# Fitting a minibinder to a flavodoxin-like domain

This site on a flavodoxin-like domain-containing protein from Selenomonadaceae poses a problem of mixed chemistry. A helix rich in methionine and leucine lies beside loops full of polar side chains and backbone groups. A binder must cover the greasy surface while offering partners to the polar atoms it shields from water.

All structures here are predictions, and every outcome is computed from those models rather than measured.

Target sequence: MGNDIAVIYSSRTGNTKKVAERLAEALDASCHSVKDTSAVPEGATLCIGTWIDRGTADAAAKKYIESLRGRRVFIYGTLGAEPDSEHCAKCIENIRALFDPSNEILGAILVQGAIDPMLIEMFKSMPKDNVHAFTEENAVRYAAAASHPDENDFAQVIAAAKEALA

Starting 80-residue binder: MSRRERHLDALLDATERVYRDDPRFREFVAEVRRVARERRPGGDFEAIAAEAKEIFERYAELFGGLSDDLFYQLWEDIFR

This is the structural model for those sequences.
């Protein structure tokens, strides 16, 4: 493992930033927004965090990822859907595909983030026969997501990172 | 009015109402409503969905960081 580790994040509502800050603390690593990577140590192993946008990394994270060559990377991020879903697995596959083959992907993990309250208001406005409508079943799913990312999510990302970086 | 048309109208109304303080969403909703209005008499929802998806992709990219995986899925279900 390289001498330095840097944690980088792209975040919309703060979900991924929260994970990034906890990960950086656990790894004793510097933490950088993807929008300002000028202080990232040269040659550092990169922990790159994204939120899921349209089934893959968000645009800012994607742009950064596509510029990388010959790096050792660990992927982490947040999504609104359940982490153990087929959708989550597909998202990870899509993110892996963004990297130039010269990079070494050490591992990847996504955890759930809080659903935007404004999006919940949209679900409440949908007809009952819409799959996303605020039905009793969906209300349970949305309420469960509201507390994420939580301490267990942080612990899972940290454990996955430490294993991958070992 | 078909189920899909009702769902699209509801989604457009909700988007405009919930995100009313952001003019980019108002512009987006207006574009999709224009397409729906122009094509609805023909009953060709597939054409409406295809154009709405194209409009969505233009505005989703411009909104950078405002789209959400579940927000996208909500709209994607309309396009199917």
């Amino acid at each position: 493992m390289g001498n330095d580790i840097a944690v980088i994040y792209s975040s919309r509502t703060g979900n991924t930033k929260k994970v990034a800050e906890r990960l950086a603390e656990a790894l004793d690593a510097s933490c950088h927004s993807v929008k300002d990577t000028s202080a990232v140590p040269e040659g550092a192993t990169l922990c790159i965090g994204t939120w899921i946008d349209r089934g893959t990394a968000d645009a800012a994270a994607k742009k950064y990822i596509e510029s990388l060559r010959g790096r050792r990377v660990f992927i982490y991020g947040t999504l609104g859907a359940e982490p153990d879903s087929e959708h989550c697995a597909k998202c990870i596959e899509n993110i892996r595909a963004l990297f130039d083959p010269s990079n070494e992907i050490l591992g990847a993990i996504l955890v759930q983030g809080a659903i935007d309250p404004m999006l919940i208001e949209m679900f409440k406005s949908m007809p009952k026969d819409n799959v996303h409508a605020f039905t009793e079943e969906n209300a349970v799913r949305y309420a469960a997501a509201a507390s994420h990312p939580d301490e267990n999510d942080f612990a899972q990302v940290i454990a996955a990172a430490k294993e991958a970086l070992a | 009015m078909s189920r899909r048309e009702r769902h699209l109208d509801a989604l457009l109304d909700a988007t405009e109402r919930v995100y009313r303080d952001d003019p980019r969403f108002r512009e987006f909703v207006a574009e999709v409503r224009r397409v729906a209005r122009e094509r609805r008499p023909g009953g060709d929802f597939e054409a409406i969905a295809a154009e709405a998806k194209e409009i969505f992709e233009r505005y989703a990219e411009l909104f950078g960081g405002l789209s959400d995986d579940l927000f996208y899925q909500l709209w994607e279900d309309i396009f199917r």

The binder's first helix lies along target M118, M122 and M126. Its third helix meets target R54, while the following loop and fourth helix reach target I52, H87, I115 and L119.

## R6E/F71A/Y72F

With R6E/F71A/Y72F, the variant ranks far worse than the start. Binder position 6 loses its salt bridge to target D129, and A71 still reaches target L119 but no longer M122. F72 stays against target R54. Both the charge reversal and the lost ring are plausible costs, and the start remains the running best.

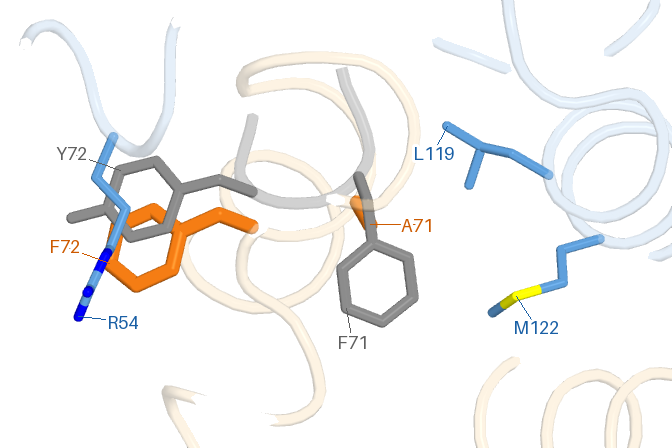
F71A and Y72F near target R54, L119 and M122, with old side chains gray, new ones orange and target residues blue. Dashes in these pictures mark polar contacts in a single prediction; the text counts only contacts that most of the models share.

## D68E/Y72W/L74A

The modelled interface improves with D68E/Y72W/L74A. Binder D68 rested against target L119, whereas the longer E68 hydrogen-bonds to target N15, T78 and the L79 backbone, seemingly better company for a carboxylate. W72 extends its contact from target R54 to G55 and H87, and A74 keeps target F123 and H132. The credit cannot be divided, and all three replacements enter the running best.

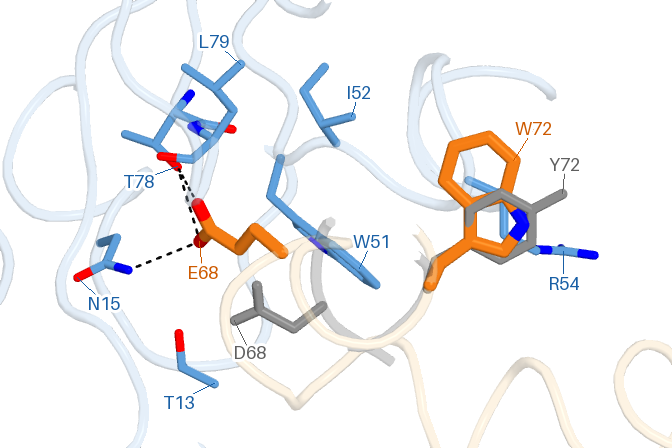
D68E and Y72W with target N15, W51, R54, T78 and L79.

## G64A

G64A leaves the ranking about the same. The binder's glycine only grazed target R12, W51 and D53, and alanine settles against R12 and W51. Meanwhile binder E68 loses W51 and D77 loses packing with target H132, perhaps offsetting the gain. The replacement is not kept.

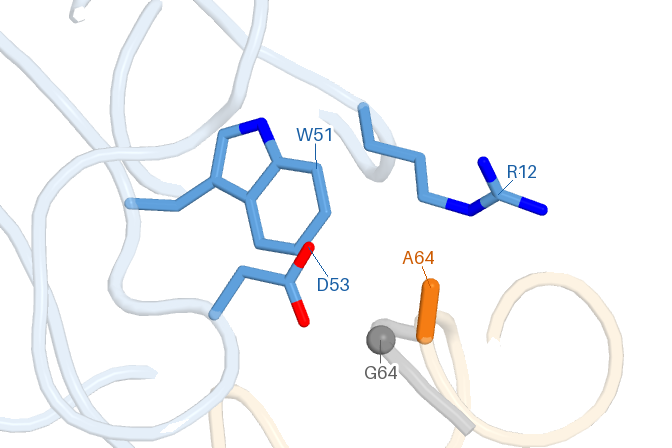
G64A beside target R12, W51 and D53.

## V18A/E68K/D77M

V18A/E68K/D77M ranks far worse, and the binder cannot be placed reliably. In the running best, V18 covers target M118 and M122, E68 bonds to target N15 and T78, and D77 bonds to target H132. Shrinking the first, reversing the second's charge or making the third nonpolar could each do harm.

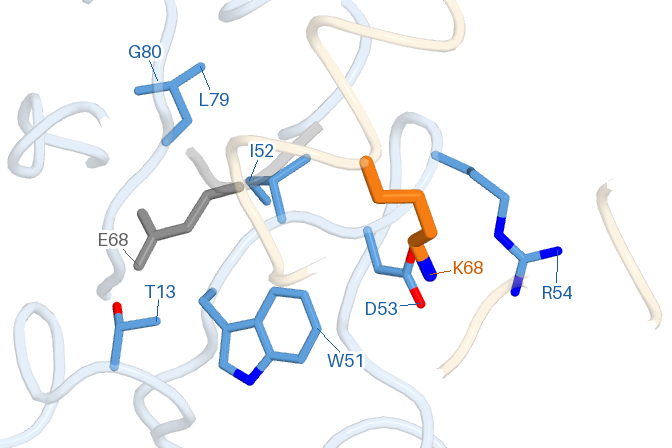
E68K laid onto the earlier pose, near target W51, L79 and G80.

## E61D/G64A/L70G

The modelled interface deteriorates sharply under E61D/G64A/L70G, leaving no trustworthy pose. G64A was harmless alone, so suspicion falls on the others. Binder E61 had a backbone hydrogen bond to target R12, while L70 sat among target I115, L119 and F123, which glycine has no side chain to cover.

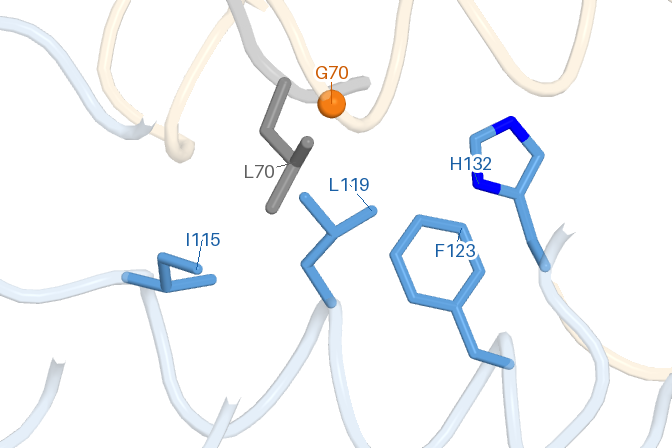
L70G with target I115, L119, F123 and H132.

## L66I

L66I alone ranks far worse. Binder L66 only brushes target D116 and L119, and isoleucine still brushes D116, so direct contacts explain little. Binder E68, however, loses its hydrogen bond to target T78. Isoleucine branches closer to the backbone and may distort the loop that positions E68.

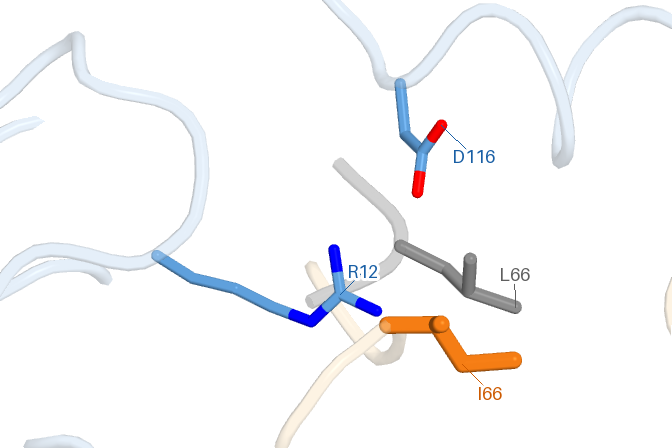
L66I near target R12 and D116.

## V18I/Y19P/E68D

For V18I/Y19P/E68D the ranking is far worse, with no dependable placement. Binder V18 and Y19 had covered target M118 and M122. Proline removes the ring and tends to disrupt helices, while aspartate may fall short of E68's partners on the target. No single cause can be isolated.

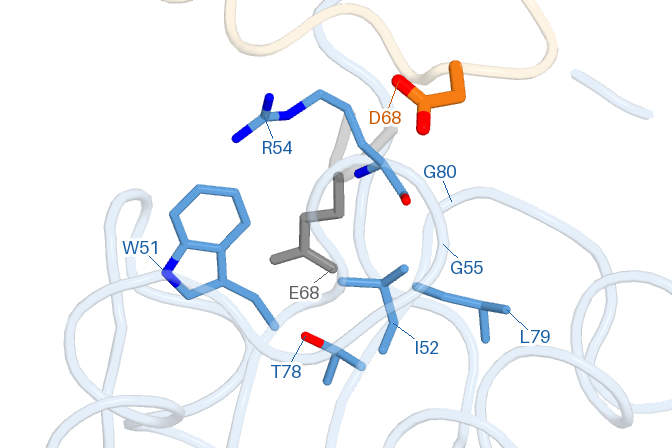
E68D laid onto the earlier pose, near target W51, T78 and L79.

## E61R/E68A/L70D

E61R/E68A/L70D makes the modelled interface much worse. Binder position 61 loses its bond to target R12. A68 gives up the glutamate's hydrogen bonds and merely skims target D53 and R54. D70 retains only target L119, setting a charge against a nonpolar surface, which is probably costly.

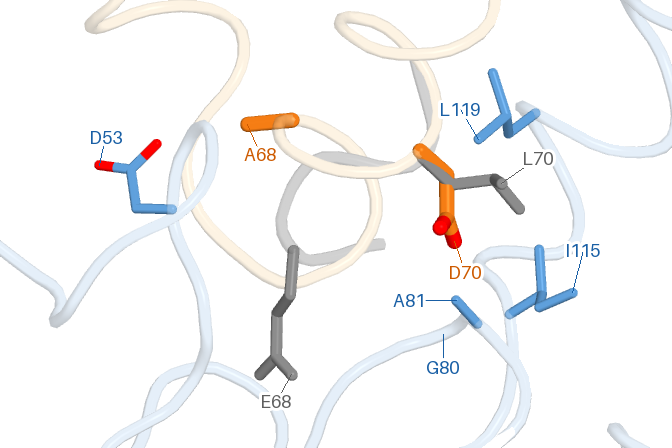
E68A and L70D near target D53, I115 and L119, with the old binder laid onto the new pose.

## L70Y

On its own, L70Y ranks far worse. Tyrosine keeps target I115 and F123 but trades L119 for G80. Binder F56 and A60 also leave target R54, and S67 loses its bond to the target D116 backbone. The larger ring seems to fit only at its neighbors' expense.

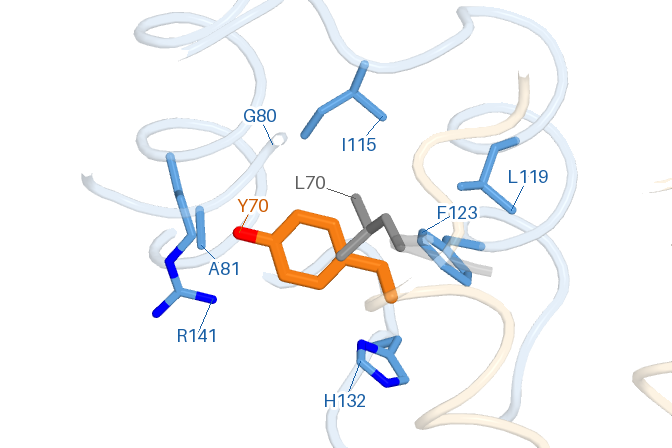
L70Y among target G80, I115, L119 and F123.

## E57R/L66S/S67K

The variant E57R/L66S/S67K ranks worse. Binder R57 forfeits the salt bridge to target R54, whose charge it now shares. S66 scarcely meets target R12, and K67 loses serine's contacts with target I115 and the D116 backbone. Binder E68 also lets go of target N15, suggesting again that the loop works as a unit.

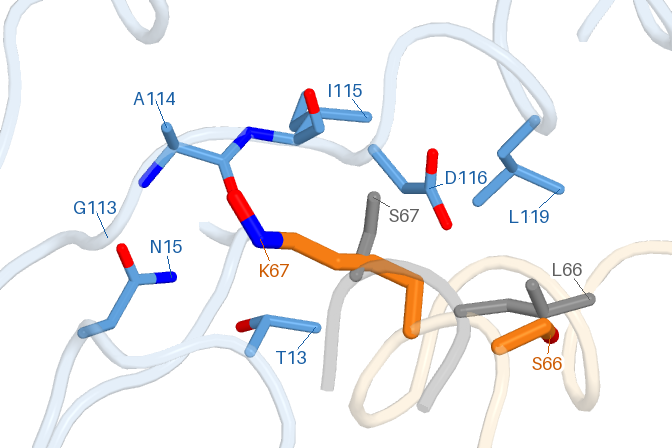
S67K and L66S near target N15, I115 and D116.

## E57Y/D69Q/L70Y

A large deterioration follows E57Y/D69Q/L70Y, and the binder shifts. Y57 cannot replace the salt bridge to target R54. Binder D69 had bonded to target H87 and the backbones of I52 and G55, whereas Q69 just leans on target A81. Y70 bonds to target Q112 but leaves F123. Since L70Y was damaging alone, the cost of the other two is unclear.

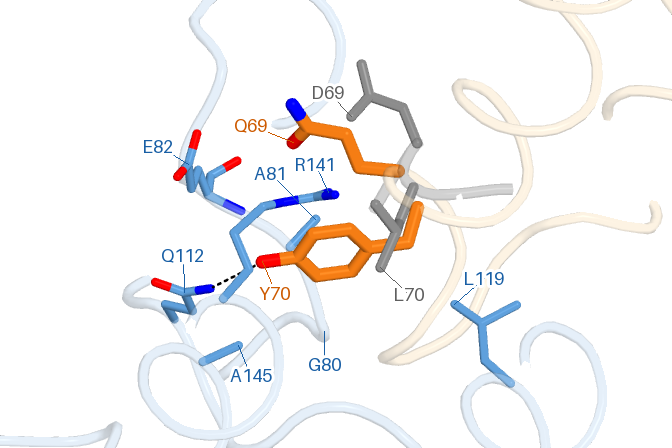
D69Q and L70Y near target A81, Q112 and L119, with the old binder laid onto the new pose.

## A10L/A60D/G65Y

A10L/A60D/G65Y ranks far worse, and its pose is too uncertain to read. Binder A10 had nestled against target M126 and P127, A60 lay against target R54, and G65 skirted target R12 and T13. Every replacement adds bulk, so crowding is a reasonable guess.

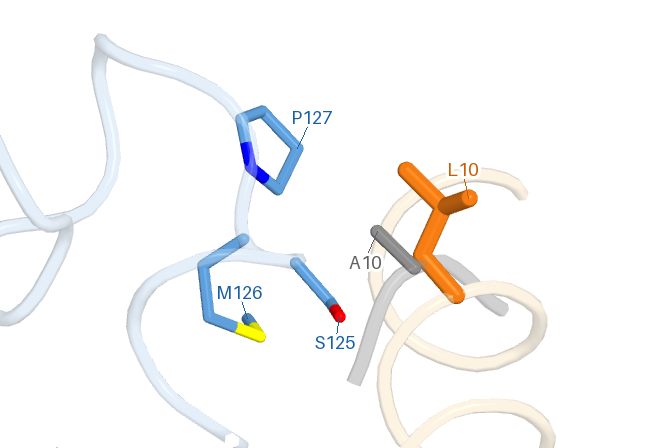
A10L beside target S125, M126 and P127.

## L70G

Tested alone, L70G sends the modelled interface into steep decline. Glycine loses target I115 and hardly reaches L119 or F123. As with tyrosine, binder F56, A60 and S67 lose contacts too. This replacement could by itself account for the poor ranking of E61D/G64A/L70G, and leucine's size and shape appear well matched to the patch.

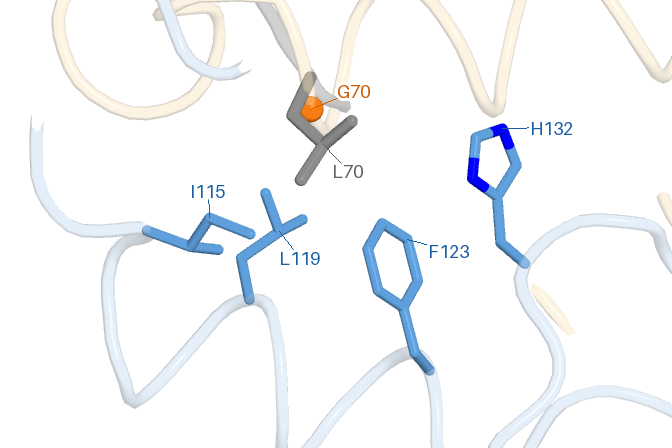
L70G facing target I115, L119 and F123.

## Y19F

The variant with Y19F ranks better and becomes the running best. The binder's ring stays against target M118 and M122, although tyrosine's hydrogen bond to the target L119 backbone disappears. That bond may not have repaid the cost of taking a hydroxyl out of water beside the methionines.

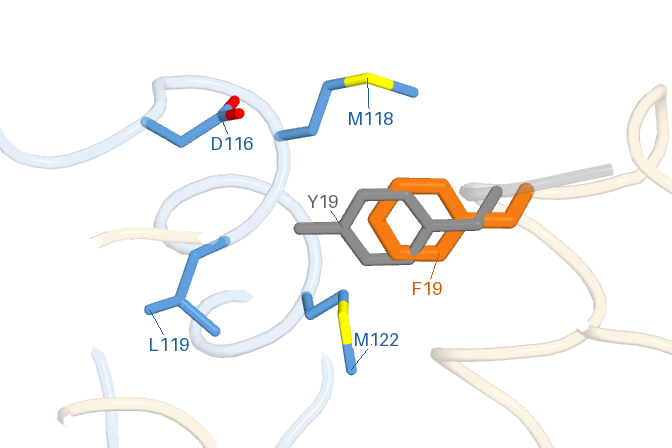
Y19F with target M118, L119 and M122.

## R37E/R39Y/I78V

With R37E/R39Y/I78V, the ranking is far worse. None of these binder positions has a lasting contact with the target, before or after. Yet binder E61 loses its bond to target R12, and W72 loses target G55. The cause is unclear, though altered charge or packing within the binder could be responsible.

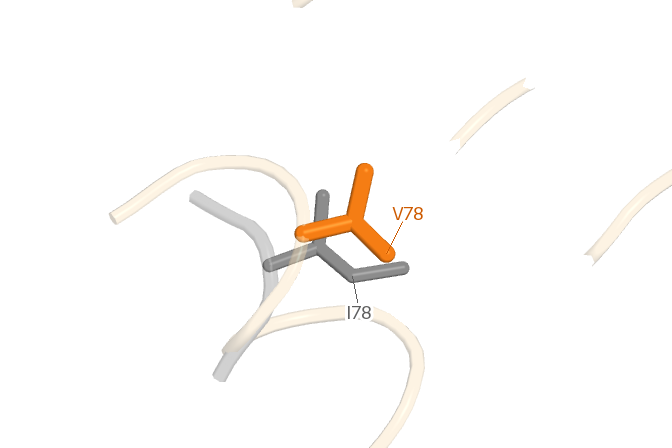
I78V, with no target residue close enough to be drawn.

## What the predictions favor

The best design overall carries Y19F/D68E/Y72W/L74A. It ranks far better than the start, with a confidently predicted interface.

Final sequence: MSRRERHLDALLDATERVFRDDPRFREFVAEVRRVARERRPGGDFEAIAAEAKEIFERYAELFGGLSEDLFWQAWEDIFR

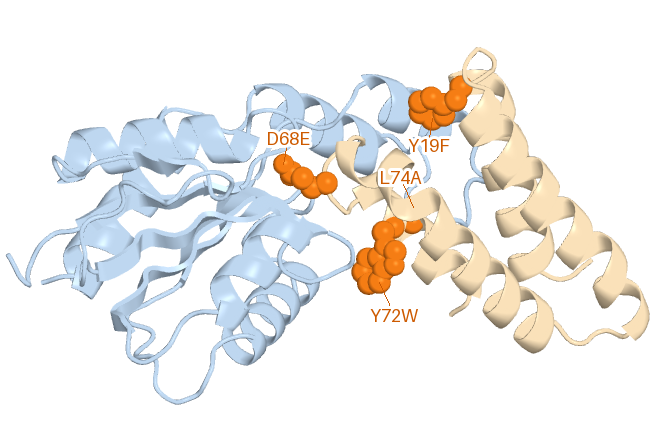
The final complex, with the target pale blue, the binder pale orange and side chains that differ from the start as orange spheres.

Against the target's nonpolar face, the predictions favor leucine at binder position 70, between target I115, L119 and F123, and phenylalanine over tyrosine at binder position 19, against target M118 and M122. Binder V18 and F71 complete that cover.

For the polar region, they favor binder E68 reaching target N15 and T78, D69 bonding to target H87 and nearby backbone, and W72 lying across target R54. Binder E57 and R6 supply opposite charges to target R54 and D129. These preferences, like that for small residues at binder positions 10 and 60, are less certain because they come from combined replacements.

The clearest things to avoid are glycine or tyrosine at binder position 70 and isoleucine at 66. The models also counsel care with charge reversals and with residues away from the interface, which may help hold the contacting side chains in place.